Mutations in an antibody Fv directed at a Treponema HTH domain-containing protein

The target was an HTH domain-containing protein from Treponema: MGNKRLSLSNYRRALQIDELIAAEKYPNVAFLMQKFECSEATVLRAIETLRNDFGAEILYDRSRKGYYYAEPHFRLIASFTTEKQIIAAHLMTNLLKVVKDTPIYNQAIEVYKSL

The starting Fv, with VH and VL each numbered sequentially, was: VH: EVKLVESGGGLVKLGGSLKLSCAASGFTFSEYSMSWVRQTPEKRLELVAAISSDGDRTYYPDTVKGLFTISRDNAKNTLYLQMSRLKSEDTALYYCTRGLKGRPLVSRFDYWGQGTSVTVSS VL: DIVLTQSTSSLSASLGDRVTITCRASQDGYNQLSWYQQRPDGTVKLLIYYAKRLNSGVPSRFSGSGSGTDYSLTITNLEQEDIATYFCQQYDGPEGLTFGGGTKLEIK

Structure prediction before any mutation:
């Protein structure tokens, strides 16, 4: 596996995992592997992204067999405090889809990470 | 600066009682779960009790359940451990520890006090 | 309960060395493993959490590795102040927590 810390698809998975955890769905690794059609290592990297890049206190509950937030109101999108910031993030996500197979993709990724 | 200062340890006879205190400063005490961790003479670490930030939930391992009581006074920034019917195996160094904010009653402990020593003698 | 085994109870090394301390869990703990340093004076500090995350203020010569059931703490460029006993600890849910037996590090 190459260097994955800057992958757009890894950030996209992290956002979807945030939605599931915040909705108290207690997603586990097997469920996420099936949902994303990816390896266990890829799921664990997305969890690490939430913990390290976004500072999420994500814990695993063995009795509920899934992940939860230590603080129940934590959200990744809370850093987007205005409607304009939320709209900008959605537009940038769509732009990344358009430029994915072009020479400027890595530059676009860097802009998205600065949001 | 986060500080946790334990007090109240000492020598106590078998079957006796002792109350430990932990004075907390440098953080918003009422937002954090707190715990007592002891280190036995064999140098093993054991969780003894934990209490939620608001005091409504507690945890005790079976070895001390019904014998020890953890409590907190959030107005005084103080954690307590009431120990009763003390046995020789309760001889240990008792640490006050800070946990995480939120749901978990126990987790990792990011700050530890210096410890207060309890010796149970016959 | 999950059992944590630190197979080496004591180890000696020289200043400047690289040392590795291991911790094995009886079950997968989902990388909710922490490392603590207990100095001879009894002072305890959190070094590593989430298996690999360095705690604030901890020197970068400390690092954590591993996942699942096998974890390690590595200290590079060993210094005199690193004389201590090192404990692993696993969180296993809202009411689940265990400690390893400890590894005492001495400087020869």
């Amino acid at each position: 596996m190459g260097n994955k810390r800057l992958s757009l698809s890894n950030y996209r998975r992290a956002l979807q995992i945030d939605e599931l955890i915040a909705a108290e769905k207690y997603p586990n690794v097997a469920f996420l592997m099936q949902k994303f059609e990816c390896s266990e290592a890829t799921v664990l990297r997305a969890i690490e992204t939430l913990r390290n890049d976004f500072g999420a206190e994500i814990l695993y509950d063995r009795s509920r067999k899934g992940y939860y937030y230590a603080e129940p109101h934590f959200r990744l999108i809370a850093s987007f405090t205005t409607e304009k910031q939320i709209i900008a993030a959605h537009l940038m996500t769509n732009l990344l889809k358009v430029v994915k197979d072009t020479p400027i993709y890595n530059q676009a990724i860097e802009v998205y990470k600065s949001l | 600066e986060v500080k946790l200062v334990e007090s109240g340890g000492g020598l106590v006879k078998l079957g006796g009682s002792l109350k430990l205190s932990c004075a907390a400063s440098g953080f918003t005490f009422s937002e954090y779960s707190m715990s007592w961790v002891r280190q036995t003479p064999e140098k093993r670490l054991e969780l003894v009790a934990a209490i939620s930030s608001d005091g409504d939930r507690t945890y005790y391992p079976d070895t001390v359940k019904g014998l020890f009581t953890i409590s907190r006074d959030n107005a005084k920034n103080t954690l307590y451990l009431q120990m009763s019917r003390l046995k020789s195996e309760d001889t240990a160094l008792y640490y006050c520890t800070r946990g995480l904010k939120g749901r978990p009653l126990v987790s990792r402990f990011d700050y530890w006090g210096q410890g207060t020593s309890v010796t149970v003698s016959s | 309960d999950i059992v944590l085994t630190q197979s080496t109870s004591s180890l000696s090394a020289s200043l400047g060395d690289r040392v590795t301390i291991t911790c094995r869990a009886s079950q997968d703990g989902y990388n909710q493993l922490s490392w603590y340093q207990q100095r001879p004076d009894g002072t305890v500090k959190l070094l590593i959490y989430y298996a690999k995350r360095l705690n604030s203020g901890v020197p970068s010569r400390f690092s954590g590795s591993g996942s699942g059931t096998d974890y390690s703490l590595t200290i590079t460029n060993l210094e005199q102040e690193d004389i201590a006993t090192y404990f692993c600890q696993q969180y296993d849910g809202p009411e689940g927590l265990t400690f390893g037996g400890g590894t005492k590090l001495e400087i020869k």

All structures and binding outcomes described here were computed, and none was measured in an experiment.

(1) The first variant carried VH G102→D / VL Y50→K. The glycine, in CDR-H3, only grazed target A70 and E71, whereas the tyrosine, in CDR-L2, lay against target R51 and L59 and hydrogen-bonded to target E57. The variant was predicted to bind far worse than the starting design, which was retained. No reliable binding pose emerged. Lysine might have paired with target E57 but could hardly replace the ring's packing surface, and aspartate may have been repelled by target E71. Either mutation could have been responsible.

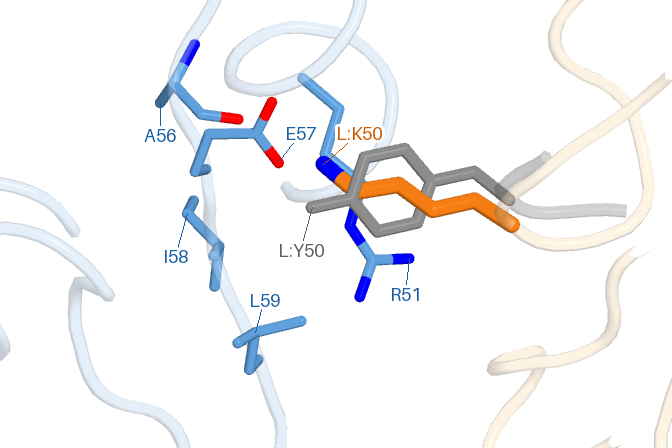
VL Y50→K overlaid on the earlier design's pose near target R51, E57 and L59, with the old side chain in gray, the new one in orange and target residues in blue. The close-ups each come from a single predicted structure, whose polar contacts are dashed; the text goes by what most predictions agree on, which may be fewer bonds.

(2) The next variant combined VH L100→F / VH G102→M / VH R108→K / VL N31→R. In CDR-H3, VH R108 formed a salt bridge with target E57. The other contacts were marginal: VH L100 with target E57 and L59, VH G102 with target A70 and E71, and VL N31, in CDR-L1, with target R51. Predicted affinity fell sharply, and the starting design stayed in place. The Fv could not be positioned with confidence. Three enlarged side chains may have crowded the interface, one of them bringing positive charge toward target R51, while lysine kept the charge of VH R108 but not its reach.

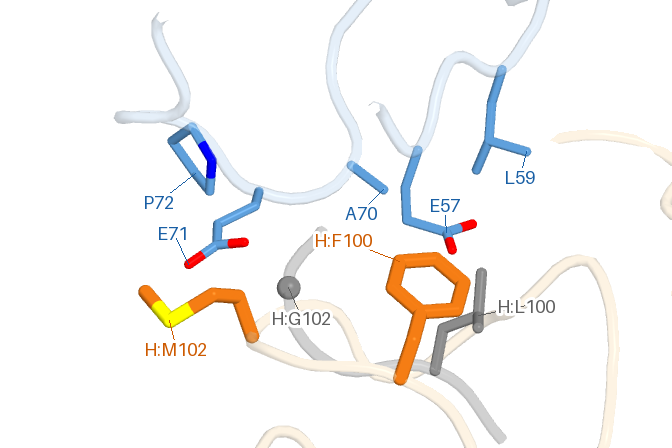
VH L100→F / VH G102→M beside target E57, L59, A70, E71 and P72.

(3) VL Y91→R was tested alone. This CDR-L3 tyrosine rested on target L59 and hydrogen-bonded to target Y68, both strand residues. The variant ranked far lower than the starting design and was discarded. It gave no dependable pose, but a likely explanation was that arginine removed an aromatic surface and put a charge against a hydrophobic leucine.

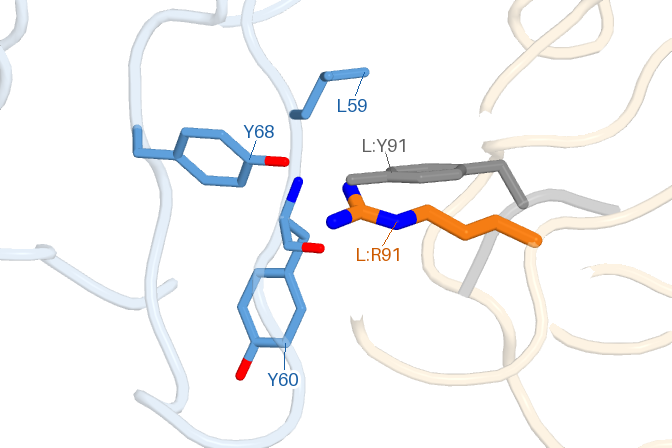
VL Y91→R overlaid on the earlier design's pose, with target L59, Y60 and Y68.

(4) VL N31→S shortened the CDR-L1 residue that lightly brushed target R51. This variant outperformed the starting design in silico and became the best design so far. Serine made equally little contact with target R51, but VL Y50 gained packing against target E57. The benefit may therefore have been indirect, with a smaller polar side chain letting the neighbouring loop settle against the target.

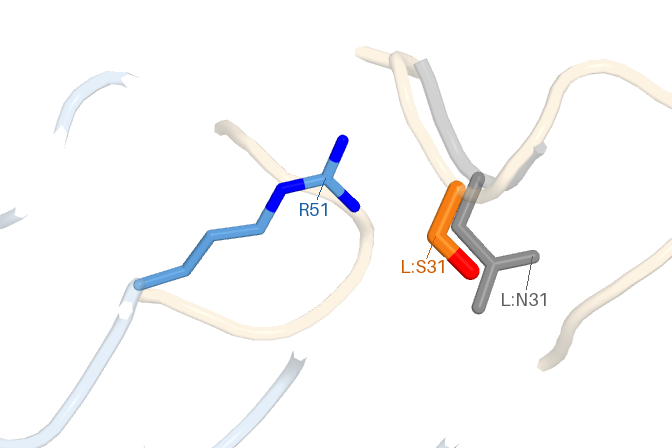
VL N31→S beside target R51.

(5) With VL S31 carried forward, VH G102→F placed an aromatic ring at the CDR-H3 position that skimmed target A70 and E71. The variant was predicted to bind worse than the best design so far and was not kept. Phenylalanine packed against target A70, E71 and P72, and VL Y50 gained packing on target I58, but VH K101 lost its contact with target E71. The added contacts evidently did not repay their cost, perhaps because the loop needed the small size or backbone freedom of glycine.

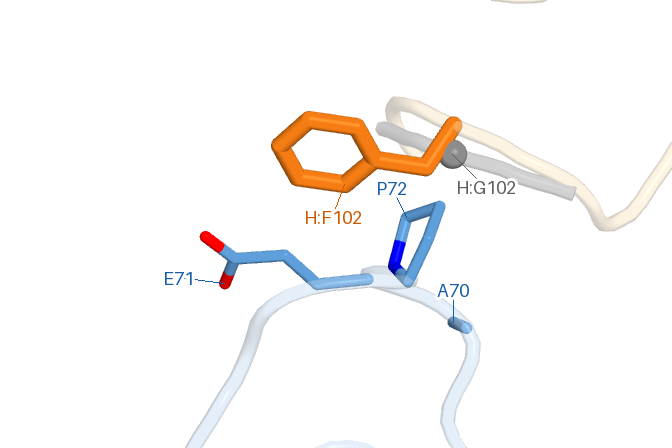
VH G102→F with target A70, E71 and P72.

(6) VL S31→Y / VL R53→Y introduced two tyrosines opposite a target helix. VL S31 had only a glancing contact with target R51, while VL R53, in CDR-L2, hydrogen-bonded to the backbone of target R51 and leaned on target N52. The pair underperformed the best design so far by a wide margin in silico and was dropped. No convincing complex was modelled. The rings may have been too bulky beside the helix, or the arginine's hydrogen bond may have been missed.

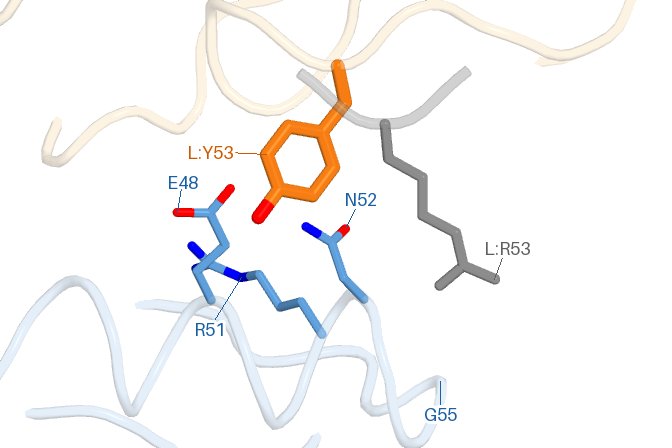
VL R53→Y with target E48, R51, N52 and G55.

(7) VH R108→I replaced the CDR-H3 arginine that was salt-bridged to target E57. Predicted affinity fell far below that of the best design so far, and arginine was retained. Although the variant had no trustworthy pose, this single mutation suggested that the ion pair mattered, since a short, branched hydrocarbon can neither balance a carboxylate's charge nor donate hydrogen bonds to it.

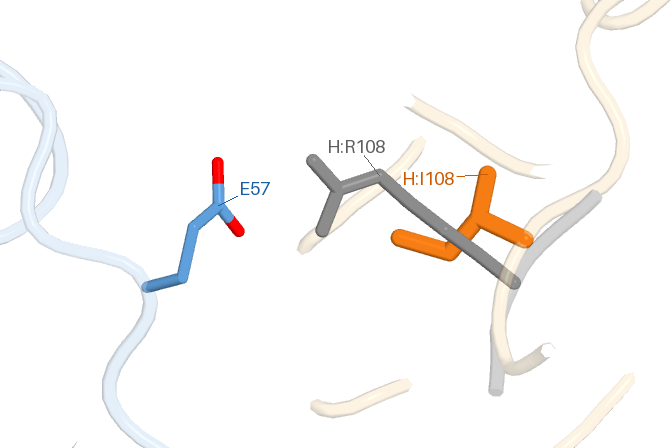
VH R108→I opposite target E57.

(8) VL Y30→R / VL Y50→T exchanged two interface tyrosines. VL Y30, in CDR-L1, packed against target Y60 and used its own backbone to hydrogen-bond to target R51. VL Y50 lay across target R51, E57 and L59, with hydrogen bonds to target E57 and the backbone of target I58. The variant ranked far lower than the best design so far and was set aside. Its binding mode was unresolved. Threonine was probably too short to span those contacts, and arginine may have been unwelcome near target R51 and R62, but the two effects could not be separated.

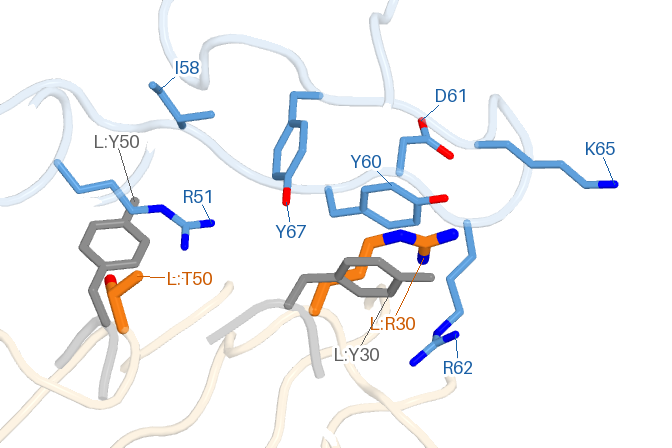
VL Y30→R / VL Y50→T overlaid on the earlier design's pose, near target R51, I58, Y60 and R62.

(9) VL R53→K / VL G93→S altered CDR-L2 and CDR-L3. The arginine contacted target N52 and the backbone of target R51, and the glycine sat loosely beside target Y60, D61, R62 and Y68. The variant was predicted to bind better and, with both mutations, became the best design so far. Lysine kept the packing on target N52 and hydrogen-bonded to that residue's backbone. Serine made no persistent target contact, although framework residue VL I2 now touched target R62. A flexible, positive hydrogen-bond donor plausibly suited the helix carbonyls, and serine may have steadied CDR-L3, but neither could be credited alone.

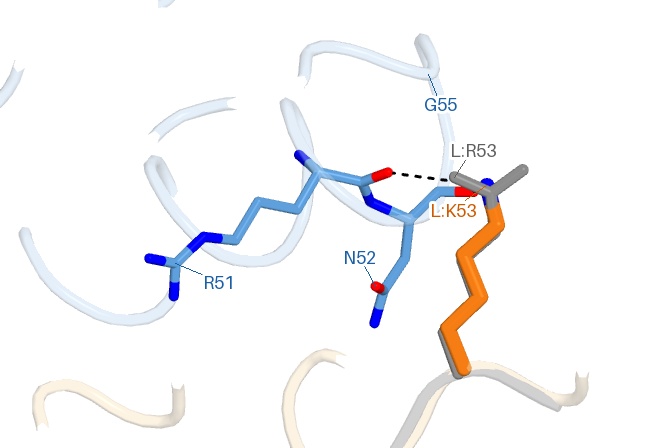
VL R53→K with target R51, N52 and G55.

(10) That design then received VH P104→F / VL Y50→N / VL Y91→D / VL D92→E. VH P104, in CDR-H3, rested on target L59 and A70. Both tyrosines also touched target L59, with VL Y50 extending to target R51, E57 and I58 and VL Y91 to target Y68. The backbone of VL D92 hydrogen-bonded to target R62. Predicted affinity fell steeply, and none of the mutations was kept. No pose could be assigned with confidence. Three residues surrounding target L59 had changed at once, two to small polar or charged groups, so disruption of this hydrophobic cluster was a reasonable inference.

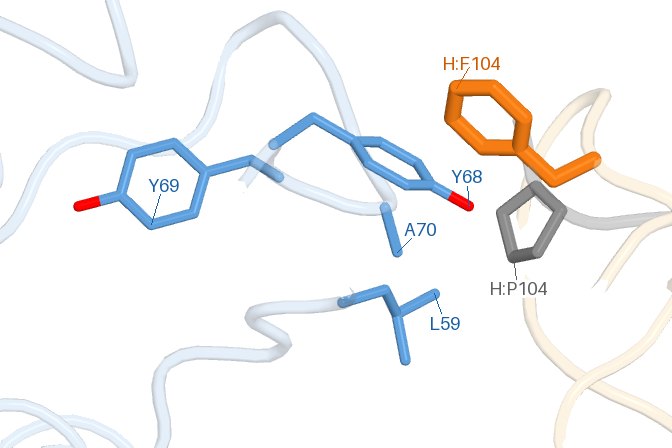
VH P104→F overlaid on the earlier design's pose, with target L59, Y68, Y69 and A70.

(11) VH S33→N changed a CDR-H1 residue that had no lasting contact with the target. The variant ranked about level with the best design so far and did not replace it. Asparagine likewise stayed clear of the target. Elsewhere, VL K52 lost its packing against target E48, apparently at little cost.

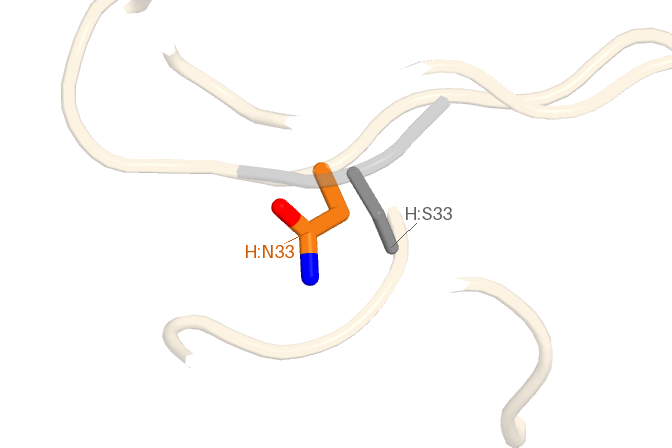
VH S33→N, with no target residue near enough to be drawn.

(12) The following variant comprised VH S33→N / VH L100→I / VL D92→S / VL G96→S. Neither VH S33 nor VL G96, in CDR-L3, consistently touched the target. VH L100 grazed target E57 and L59, and VL D92 held target R62 through a backbone hydrogen bond. Predicted affinity rose, and all four mutations passed into the best design so far. VL S92 hydrogen-bonded to and packed against target R62, while VH I100 only brushed target E57, L59 and A70. VH N33 and VL S96 made no stable contact. VL S93 gained packing against target D61 and Y68 and a backbone-to-backbone hydrogen bond with target R62, whereas VL Q32 and VL Y50 lost packing on target Y60 and L59, respectively. A closer fit of CDR-L3 was a plausible cause, though no single mutation could be credited, and VH S33→N alone had been neutral.

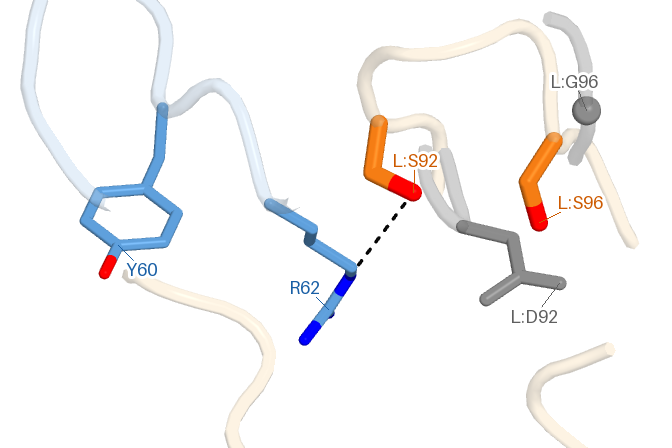
VL D92→S / VL G96→S with target Y60 and R62.

(13) VL Y50→M / VL S93→R was made on this background. The tyrosine lay against target R51 and hydrogen-bonded to target E57. The serine touched target D61 and Y68, hydrogen-bonded to the latter and paired its backbone with that of target R62. The variant was predicted to bind far worse than the best design so far and was rejected. Its placement on the target was uncertain. Methionine lacked the hydroxyl that had engaged target E57, and arginine may have been too large for the serine's niche.

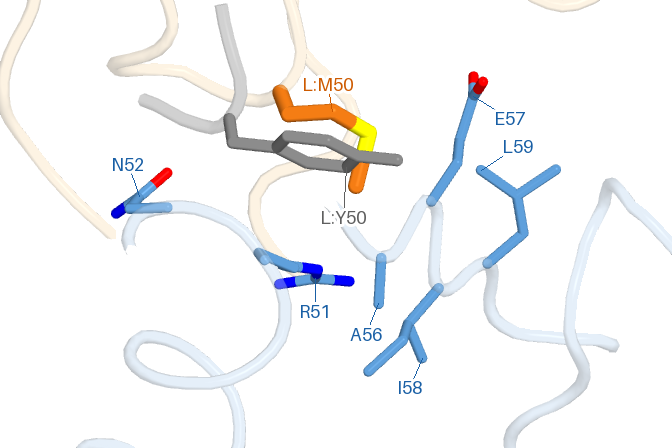
VL Y50→M near target R51, N52, E57 and L59.

(14) VH I100→P / VH R103→Q / VH P104→V / VL S31→T mainly affected CDR-H3. VH R103 formed a salt bridge with target E24, packed against target Y68 and P72, and hydrogen-bonded to the backbone at target Y69 and A70. VH P104 sat on target L59 and A70. VH I100 skimmed target E57, L59 and A70, as VL S31 did target R51. The variant greatly underperformed the best design so far in silico and was not carried forward. No credible pose was obtained. Glutamine could not preserve the salt bridge, and adding one proline while removing another probably reshaped the loop, although the share of each mutation remained unknown.

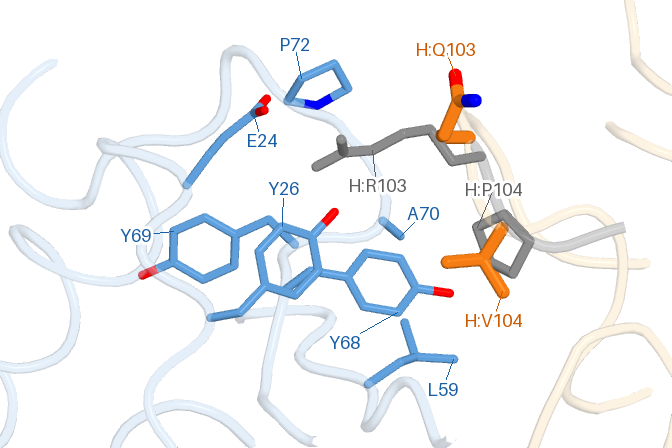
VH R103→Q / VH P104→V overlaid on the earlier design's pose, near target E24, L59, Y68, A70 and P72.

(15) VL S93→K replaced only the CDR-L3 serine that engaged target D61, Y68 and the backbone of target R62. The variant ranked lower than the best design so far, and serine was kept. Lysine packed against target R62 but made none of the serine's hydrogen bonds. Contacts also disappeared between VL I2 and target R62, VL P94 and target S63, and VL K53 and the backbone of target R51. A long, positive side chain beside target R62 may have displaced the loop and shifted VL more widely.

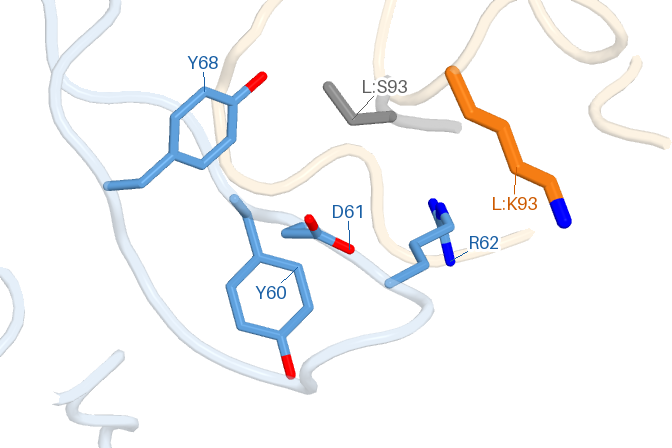
VL S93→K with target Y60, D61, R62 and Y68.

The best design overall was variant 12, which carried VH S33→N / VH L100→I / VL N31→S / VL R53→K / VL D92→S / VL G93→S / VL G96→S. It was predicted to bind far better than the starting design, and its interface was modelled with moderate confidence.

Its sequence was: VH: EVKLVESGGGLVKLGGSLKLSCAASGFTFSEYNMSWVRQTPEKRLELVAAISSDGDRTYYPDTVKGLFTISRDNAKNTLYLQMSRLKSEDTALYYCTRGIKGRPLVSRFDYWGQGTSVTVSS VL: DIVLTQSTSSLSASLGDRVTITCRASQDGYSQLSWYQQRPDGTVKLLIYYAKKLNSGVPSRFSGSGSGTDYSLTITNLEQEDIATYFCQQYSSPESLTFGGGTKLEIK

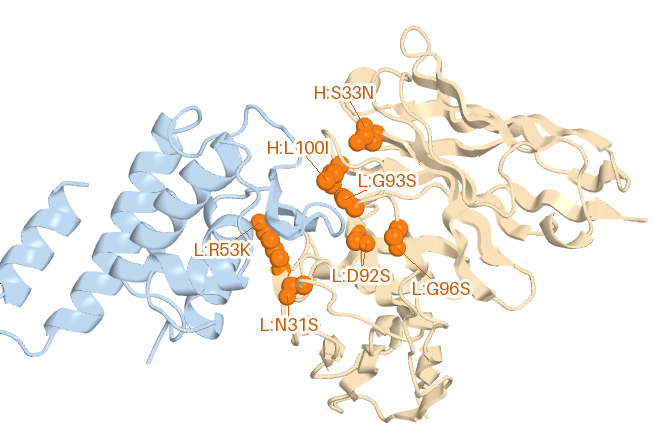
The final complex, with the target in pale blue, the Fv in pale orange and side chains that differ from the starting design as orange spheres.

For this target, the predictions favored a binder that covered target L59 with nonpolar rings and met the nearby glutamates with positive charges. Single mutations gave the clearest support to tyrosine at VL 91, against target L59, and arginine at VH 108, against target E57. The modelled interface also rested on VH R103 at target E24, VH P104 at target L59 and A70, VL Y30 at target Y60, and VL Y50 at target R51 and E57, although these were mutated only in combinations. VL K52 added a salt bridge with target E48 that was never tested directly.

Around that core, the predictions favored modest changes: serine at VL 31 and, as parts of combined mutations, lysine at VL 53 beside the helix and small hydroxyl-bearing residues at VL 92 and 93 near target R62. They disfavored a bulky ring in place of VH G102, a long basic side chain at VL 93, and every variant that gave up an interface tyrosine or either CDR-H3 arginine.